Substitutions in an antibody Fv directed at ZapA

The target is the cell division protein ZapA from Bacillaceae.

Target sequence: MANGGLSVGDGTGKSRTIVTIYGQQYTIVGKESSDHVRKVAALVNHKMKEIKGSNPYLDTGKLAVLAALNIGDELVKLKENTKKEKDGE

Starting Fv, numbered sequentially along each chain: VH: EVQLVESGGGLVQPGGSLRLSCAASGFTLSEYGMNWVRQAPGKGLEWVGEIDTDGGKVTTHYAESVKGRFTISRDDSKNSLYLQMNSLKTEDTAVYYCARDQYPSGRITIDNGEPGPWGQGTTVTVSS VL: DIVMTQTPLSLSVTPGQPASISCKSSQSLVNKDGITGLNWVLQKPGQSPQRLIYEVSRRYSGVPDRFSGSGSGTDFTLKISRVEAEDVGVYYCMQDYSGLTFGQGTKLEIK

Folding the sequences together gives this model.
């Protein structure tokens, strides 16, 4: 099937969204809506600005890696909390 | 480097069965929608079917001409796609290609203008 | 099913001259996010199909800029500004809006 192609008939599921993350533009494609992509980009952009504020001498490459690590840390912690709630804790 | 290699084609009698393989390298096959496309001798391209993942669930769809006779599957441990062809007809004689979608199904990505690859094809001949 | 209709089915061109191939779909190929699922594929003699253009007018990496796509909704065109000998083959339009459907193909030959 095409980009909406796991289901027949409505042509959904593929988007192309231009976002700005820390001063650079990216064309993002995928099965998520443009609204979802913008929310993700805003989160990444905010994290990079926050970290840069605390570490003003980081180059952009290290800044991006550190933003990814912090988002990953939050995700890991969220998964552990969700697992505890499902186990009835 | 991204590659798809089909194999398993051959000569088979009408009513017979054949299993085609498509080995993927340079990418994780289960992250993408995959298609089988065939081309009968001297004819145009015809879509056979697809396999994809939608919300963690594997889905398949087939062209009407093969529905009920052909089955698409994949083996993630071998990074391979399969086409099981049963109740073969002379009309199924064709070169069979596997083709990958341009973008992964389970994540967002940056458009880099790279095409989804096609394999080189494997020939199936159905005749008595 | 979406039907894709190409014209002409065969085209003979003097080297260096332009070529134009039309493709019409039986319904709009524009999805809710504004993506138009119209693509062009070339199959050179004895080779596997190769992708040329996606989303109507976007050239894949490595495709020469003499190839251009245009159109909207249901009517699409592939143009080659100056045909070269390496351009011979069969050109297919292909929709990936809903399912995957090919046009009949247009055979391009050098006159």
């Amino acid at each position: 099937m095409a980009n909406g192609g796991l289901s027949v008939g409505d042509g959904t599921g593929k988007s192309r969204t231009i976002v700005t993350i820390y001063g650079q533009q990216y064309t993002i494609v995928g099965k998520e809506s443009s609204d979802h992509v913008r929310k993700v980009a805003a989160l990444v952009n905010h994290k990079m600005k926050e970290i840069k504020g605390s570490n003003p001498y980081l180059d952009t490459g290290k800044l991006a890696v550190l933003a990814a690590l912090n988002i990953g840390d939050e995700l890991v912690k969220l998964k552990e909390n969700t697992k505890k709630e499902k186990d009835g804790e | 480097e991204v590659q798809l290699v089909e194999s398993g084609g051959g000569l088979v009698q009408p009513g017979g069965s054949l299993r085609l393989s498509c080995a993927a390298s340079g990418f994780t096959l289960s992250e993408y929608g995959m298609n089988w496309v065939r081309q009968a001798p001297g004819k145009g391209l015809e879509w056979v079917g697809e396999i994809d993942t939608d919300g963690g669930k594997v889905t398949t769809h087939y062209a009407e001409s093969v529905k009920g006779r052909f089955t698409i599957s994949r083996d993630d441990s071998k990074n391979s796609l399969y086409l099981q062809m049963n109740s073969l007809k002379t009309e199924d004689t064709a070169v069979y290609y596997c083709a990958r979608d341009q973008y992964p199904s389970g994540r967002i990505t940056i458009d880099n203008g790279e095409p989804g690859p096609w394999g080189q094809g494997t020939t199936v001949t159905v005749s008595s | 099913d979406i039907v894709m209709t190409q014209t002409p089915l065969s085209l003979s061109v003097t080297p260096g001259q332009p070529a134009s191939i039309s493709c019409k779909s039986s319904q709009s190929l524009v999805n809710k996010d504004g993506i138009t699922g119209l693509n062009w594929v070339l199959q050179k003699p004895g080779q596997s199909p190769q992708r040329l253009i996606y989303e109507v007018s976007r050239r894949y990496s490595g495709v020469p800029d003499r190839f251009s796509g245009s159109g909207s909704g249901t009517d699409f065109t592939l143009k080659i500004s100056r045909v070269e000998a390496e351009d011979v083959g069969v050109y297919y339009c292909m929709q990936d809006y809903s399912g995957l459907t090919f046009g009949q193909g247009t055979k391009l030959e050098i006159k």

All structures and outcomes here are computed predictions, and none has been measured in the laboratory.

The starting Fv serves as the reference for light R58Q, which replaces a CDR-L2 arginine lying against the like-charged target R16. With this substitution, the binder is predicted to bind just as strongly. Q58 only grazes R16, and heavy D111 also loses its packing there, so any relief of repulsion may be offset by lost contact.

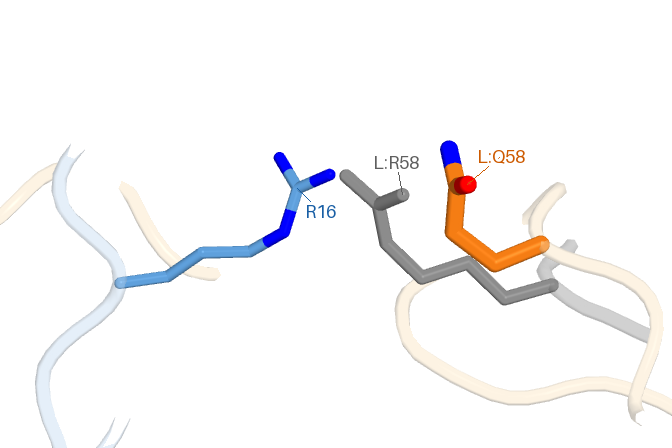
Light R58Q beside target R16, with the old side chain in gray, the new one in orange and the target in blue. In every panel, a dashed line is a polar contact in that particular model; some don't hold up in repeat predictions, and the text doesn't count them.

Light G99M adds a side chain at a CDR-L3 position with no stable target contact. Per the model, it probably does not alter affinity. The methionine finds no lasting partner either, which likely explains the result.

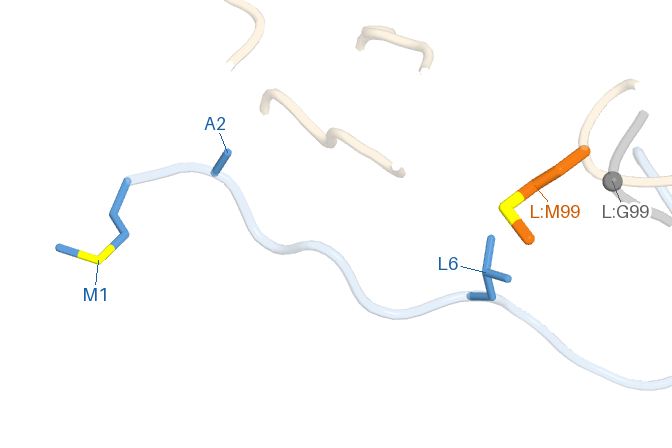
Light G99M with target M1, A2 and L6.

Light I35L alters a CDR-L1 residue that rests against target K14, S15 and R16. Predicted binding stays put. Leucine keeps K14 and S15 but gives up R16, suggesting that this last contact contributes little.

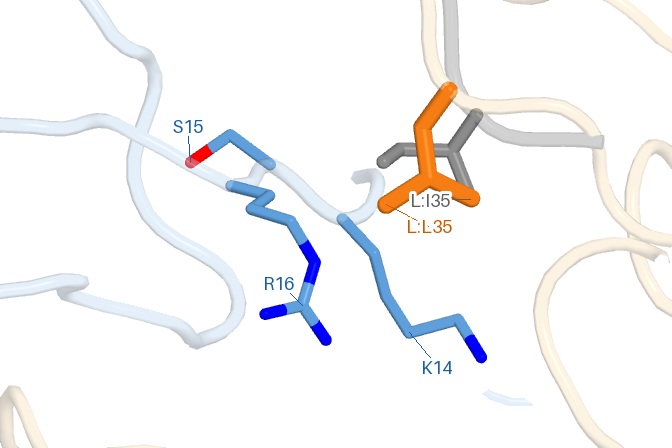
Light I35L with target K14, S15 and R16.

Heavy T109Y enlarges a CDR-H3 residue that packs against target V29 and shares a backbone hydrogen bond with it. The modelled hold is neither firmer nor looser than that of the reference. Both contacts survive a shift in pose, plausibly because a bond between main chains needs no particular side chain.

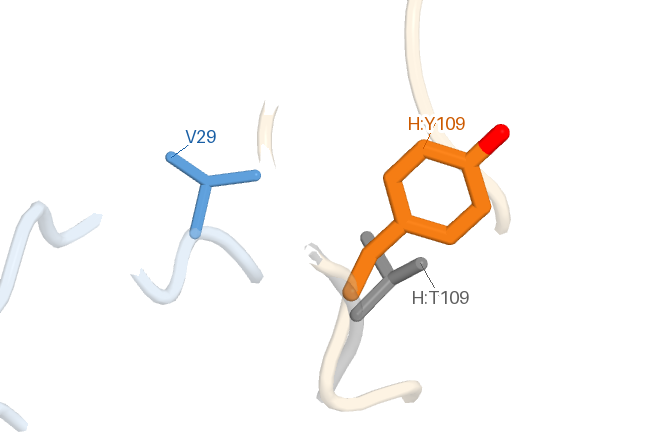
Heavy T109Y with target V29.

Heavy D111K reverses a charge in CDR-H3. The aspartate forms a salt bridge with target R16, packs against R16 and V29, and makes a backbone hydrogen bond with T27. Predicted binding trails that of the reference by a wide margin. The design cannot be placed reliably on the target, so its contacts are unknown, but lysine probably turns the attraction to R16 into repulsion. The aspartate is retained.

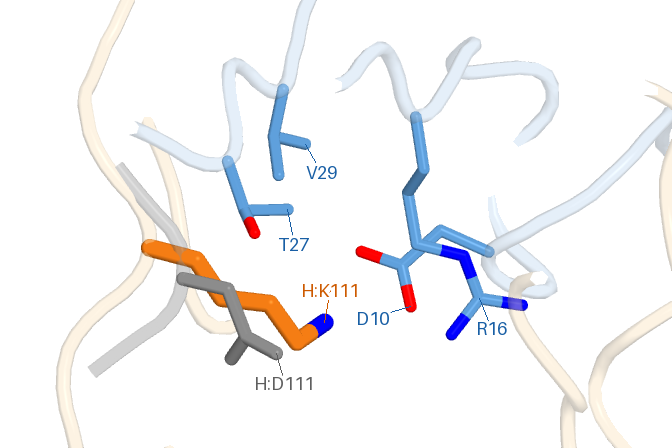
Heavy D111K with target D10, R16, T27 and V29.

Heavy T109S removes a methyl group from the threonine paired with target V29. In the prediction, the design performs like the reference. Serine preserves the backbone bond and the packing, so the methyl appears dispensable. Elsewhere, light D33 gains a hydrogen bond to target S34 without evident benefit.

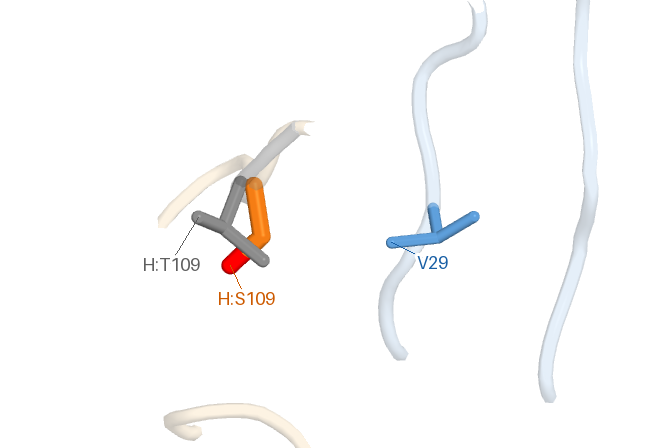
Heavy T109S with target V29.

Light S98Y replaces a CDR-L3 serine that hydrogen-bonds to the backbone of target G9. The resulting binder is expected to bind as strongly as the reference. Tyrosine loses the bond and merely brushes target T12, while light I35 stops packing against target K14. Neither lost contact seems essential.

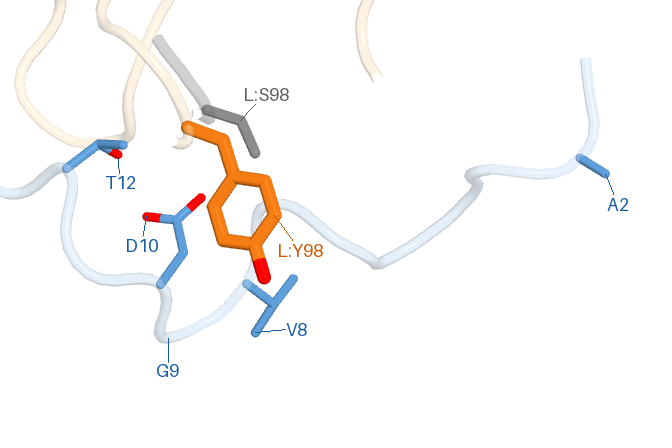
Light S98Y with target A2, V8, G9, D10 and T12.

Light I35K puts a positive charge where isoleucine meets target K14, S15 and R16. According to the model, affinity is probably unchanged. The pose moves, leaving the lysine in glancing contact with target D10, G11, K14 and R16. Heavy D54 takes over the salt bridge to target K31 from heavy D52, and heavy D111 packs against target T27 instead of V29. These exchanges may compensate for the lost packing.

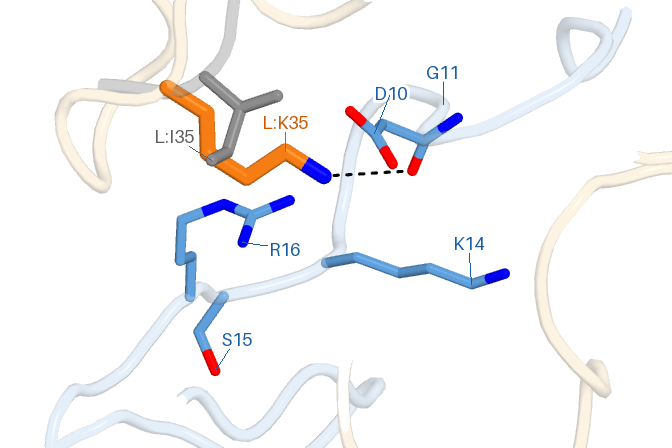
Light I35K with target D10, G11, K14, S15 and R16.

Light I35R places arginine against the same stretch, target K14 to R16. Computed binding stays level. Arginine packs against K14 and bonds to its backbone, but sits near the positive R16, and light N31 loses its own bond to K14. The pose shifts with the same heavy-chain exchanges seen for lysine, and heavy Y103 gains contact with target D10. Gains and losses appear to cancel.

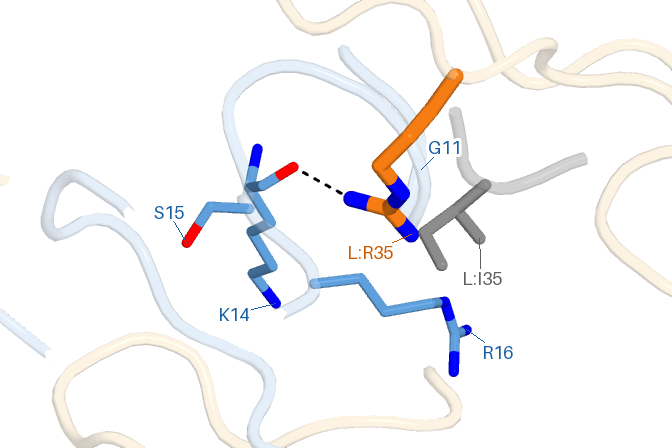
Light I35R with target G11, K14, S15 and R16.

Heavy T109V swaps a hydroxyl for a methyl in the residue lying against target V29. Judged against the reference, the predicted grip is no tighter and no weaker. Valine keeps both V29 contacts, although the pose changes and heavy D111 loses packing with target R16. Taken with tyrosine and serine, this suggests that the position works mainly through its backbone.

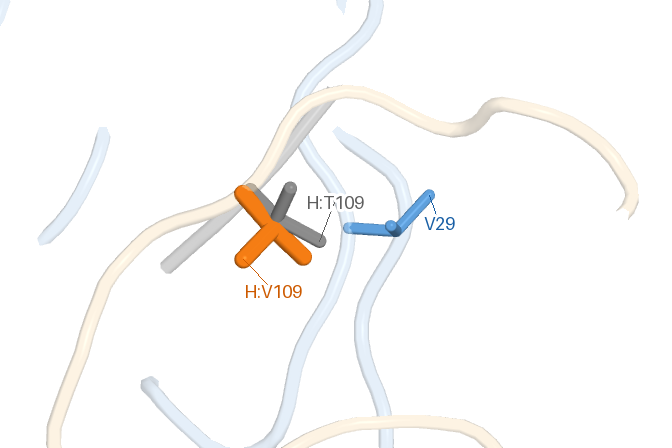
Heavy T109V with target V29.

Light S98T adds a methyl to the serine bonded to the target G9 backbone. Modelled binding resembles that of the reference. Despite keeping a hydroxyl, threonine loses the bond and only skims target L6, again implying that the bond is expendable.

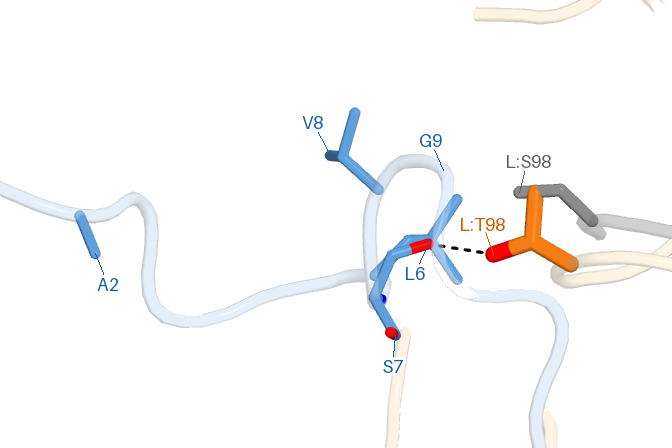
Light S98T with target A2, L6, S7, V8 and G9.

Heavy T59P introduces proline at a CDR-H2 site that has no persistent contact with the target. The design is predicted to perform on a par with the reference. Proline makes no steady contact either. Heavy framework residue H61 gains packing with target V8 while heavy D52 loses its salt bridge to target K31, changes that may balance or may both be minor.

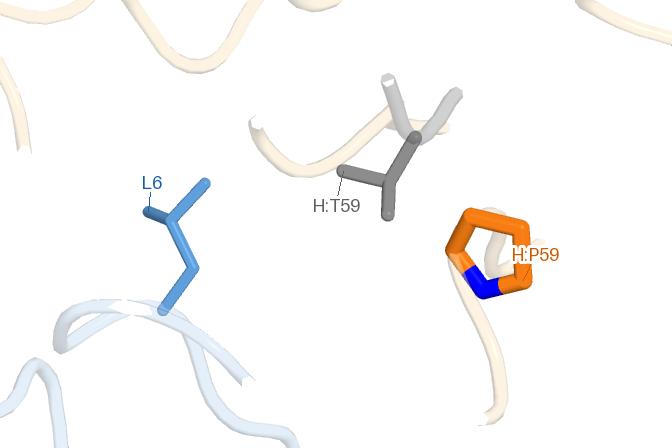
Heavy T59P with target L6.

Light D33H replaces a CDR-L1 aspartate that rests against target S15. With this substitution, the binder is predicted to bind more strongly. Histidine hydrogen-bonds to the backbone of target G13 and packs against G13, K14, S15 and S33. Its ring offers both a broader surface and polar nitrogens, which probably suits this meeting of loop and strand. As the pose adjusts, heavy D111 trades packing with target V29 for T27, heavy D52 loses its bridge to target K31, and light I35 loses packing with target K14. This design becomes the reference.

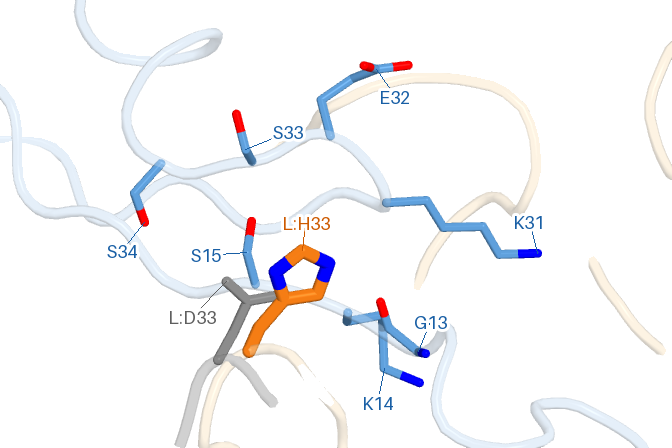
Light D33H with target G13, K14, S15 and K31 to S34.

On that background, heavy I108L changes the branching of a CDR-H3 residue in contact with target I28. Per the model, it probably boosts affinity. Leucine packs against the same residue in a shifted pose, so its contacts alone do not explain the gain, though its shape may fit this hydrophobic partner better. The design, carrying both substitutions, becomes the reference.

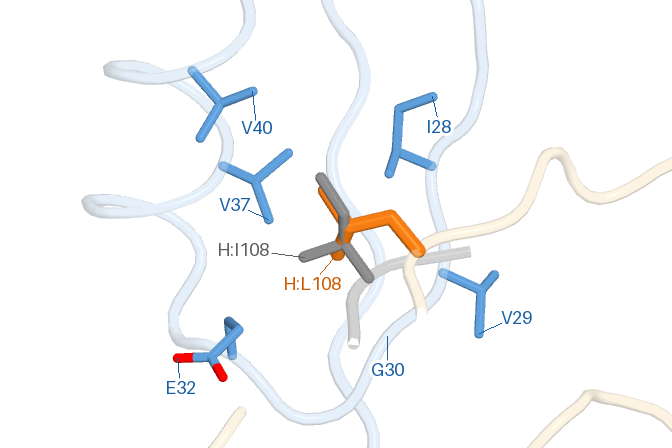
Heavy I108L with target I28, V29, G30, E32, V37 and V40.

Heavy R107G removes the side chain of a CDR-H3 residue that lightly touches target V29 and G30. Predicted binding holds steady. Glycine has only faint contact with target V29, G30 and K31. In the altered pose, the backbones of heavy P104 and S105 hydrogen-bond to target K14 while heavy Y103 stops packing against it, apparently an even trade. The substitution is not carried forward.

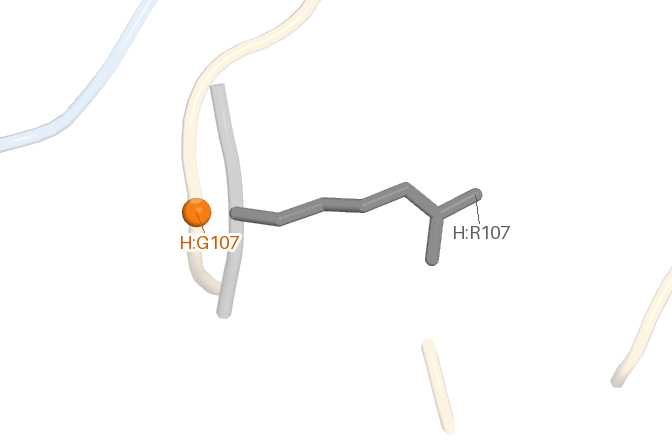
Heavy R107G, with no target residue near enough to be drawn.

The best design combines light D33H with heavy I108L. It ranks far above the starting Fv in predicted binding, and its interface is modelled with confidence.

Final sequence: VH: EVQLVESGGGLVQPGGSLRLSCAASGFTLSEYGMNWVRQAPGKGLEWVGEIDTDGGKVTTHYAESVKGRFTISRDDSKNSLYLQMNSLKTEDTAVYYCARDQYPSGRLTIDNGEPGPWGQGTTVTVSS VL: DIVMTQTPLSLSVTPGQPASISCKSSQSLVNKHGITGLNWVLQKPGQSPQRLIYEVSRRYSGVPDRFSGSGSGTDFTLKISRVEAEDVGVYYCMQDYSGLTFGQGTKLEIK

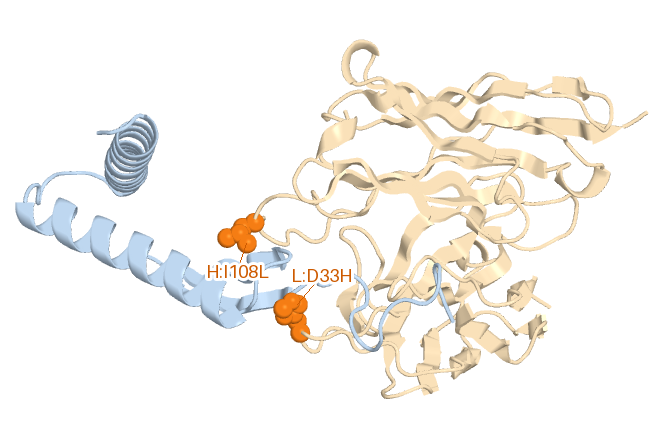
The final complex, with the target in pale blue, the binder in pale orange and the side chains that differ from the start as orange spheres.

The predictions favor a binder that lays heavy CDR-H3 along the target strand from Y26 to V29. Heavy T109 and D111 pair with the backbone of target V29 and T27, respectively, while heavy I110 covers target Y26 and heavy L108 covers target I28. Leucine is preferred to isoleucine at heavy 108, whereas heavy 109 accepts small, branched or aromatic side chains. Heavy Y103 adds packing against target K14 and V29 and a hydrogen bond to R16.

The target's basic residues are met by acidic partners: heavy D111 bridges to R16, light E55 to K14 and R16, and heavy D52 to K31, although that last bridge can be lost without evident cost. In the light chain, histidine is favored over aspartate at position 33, where it spans target G13 to S15 and S33. Light N31 and I35 support it around target K14, and light Y97 rests against target D10.

The clearest thing to avoid is lysine, and by inference any positive charge, at heavy 111 facing target R16. The substitutions tried at light 35, 58, 98 and 99 and at heavy 59, 107 and 109 are tolerated but bring no predicted gain.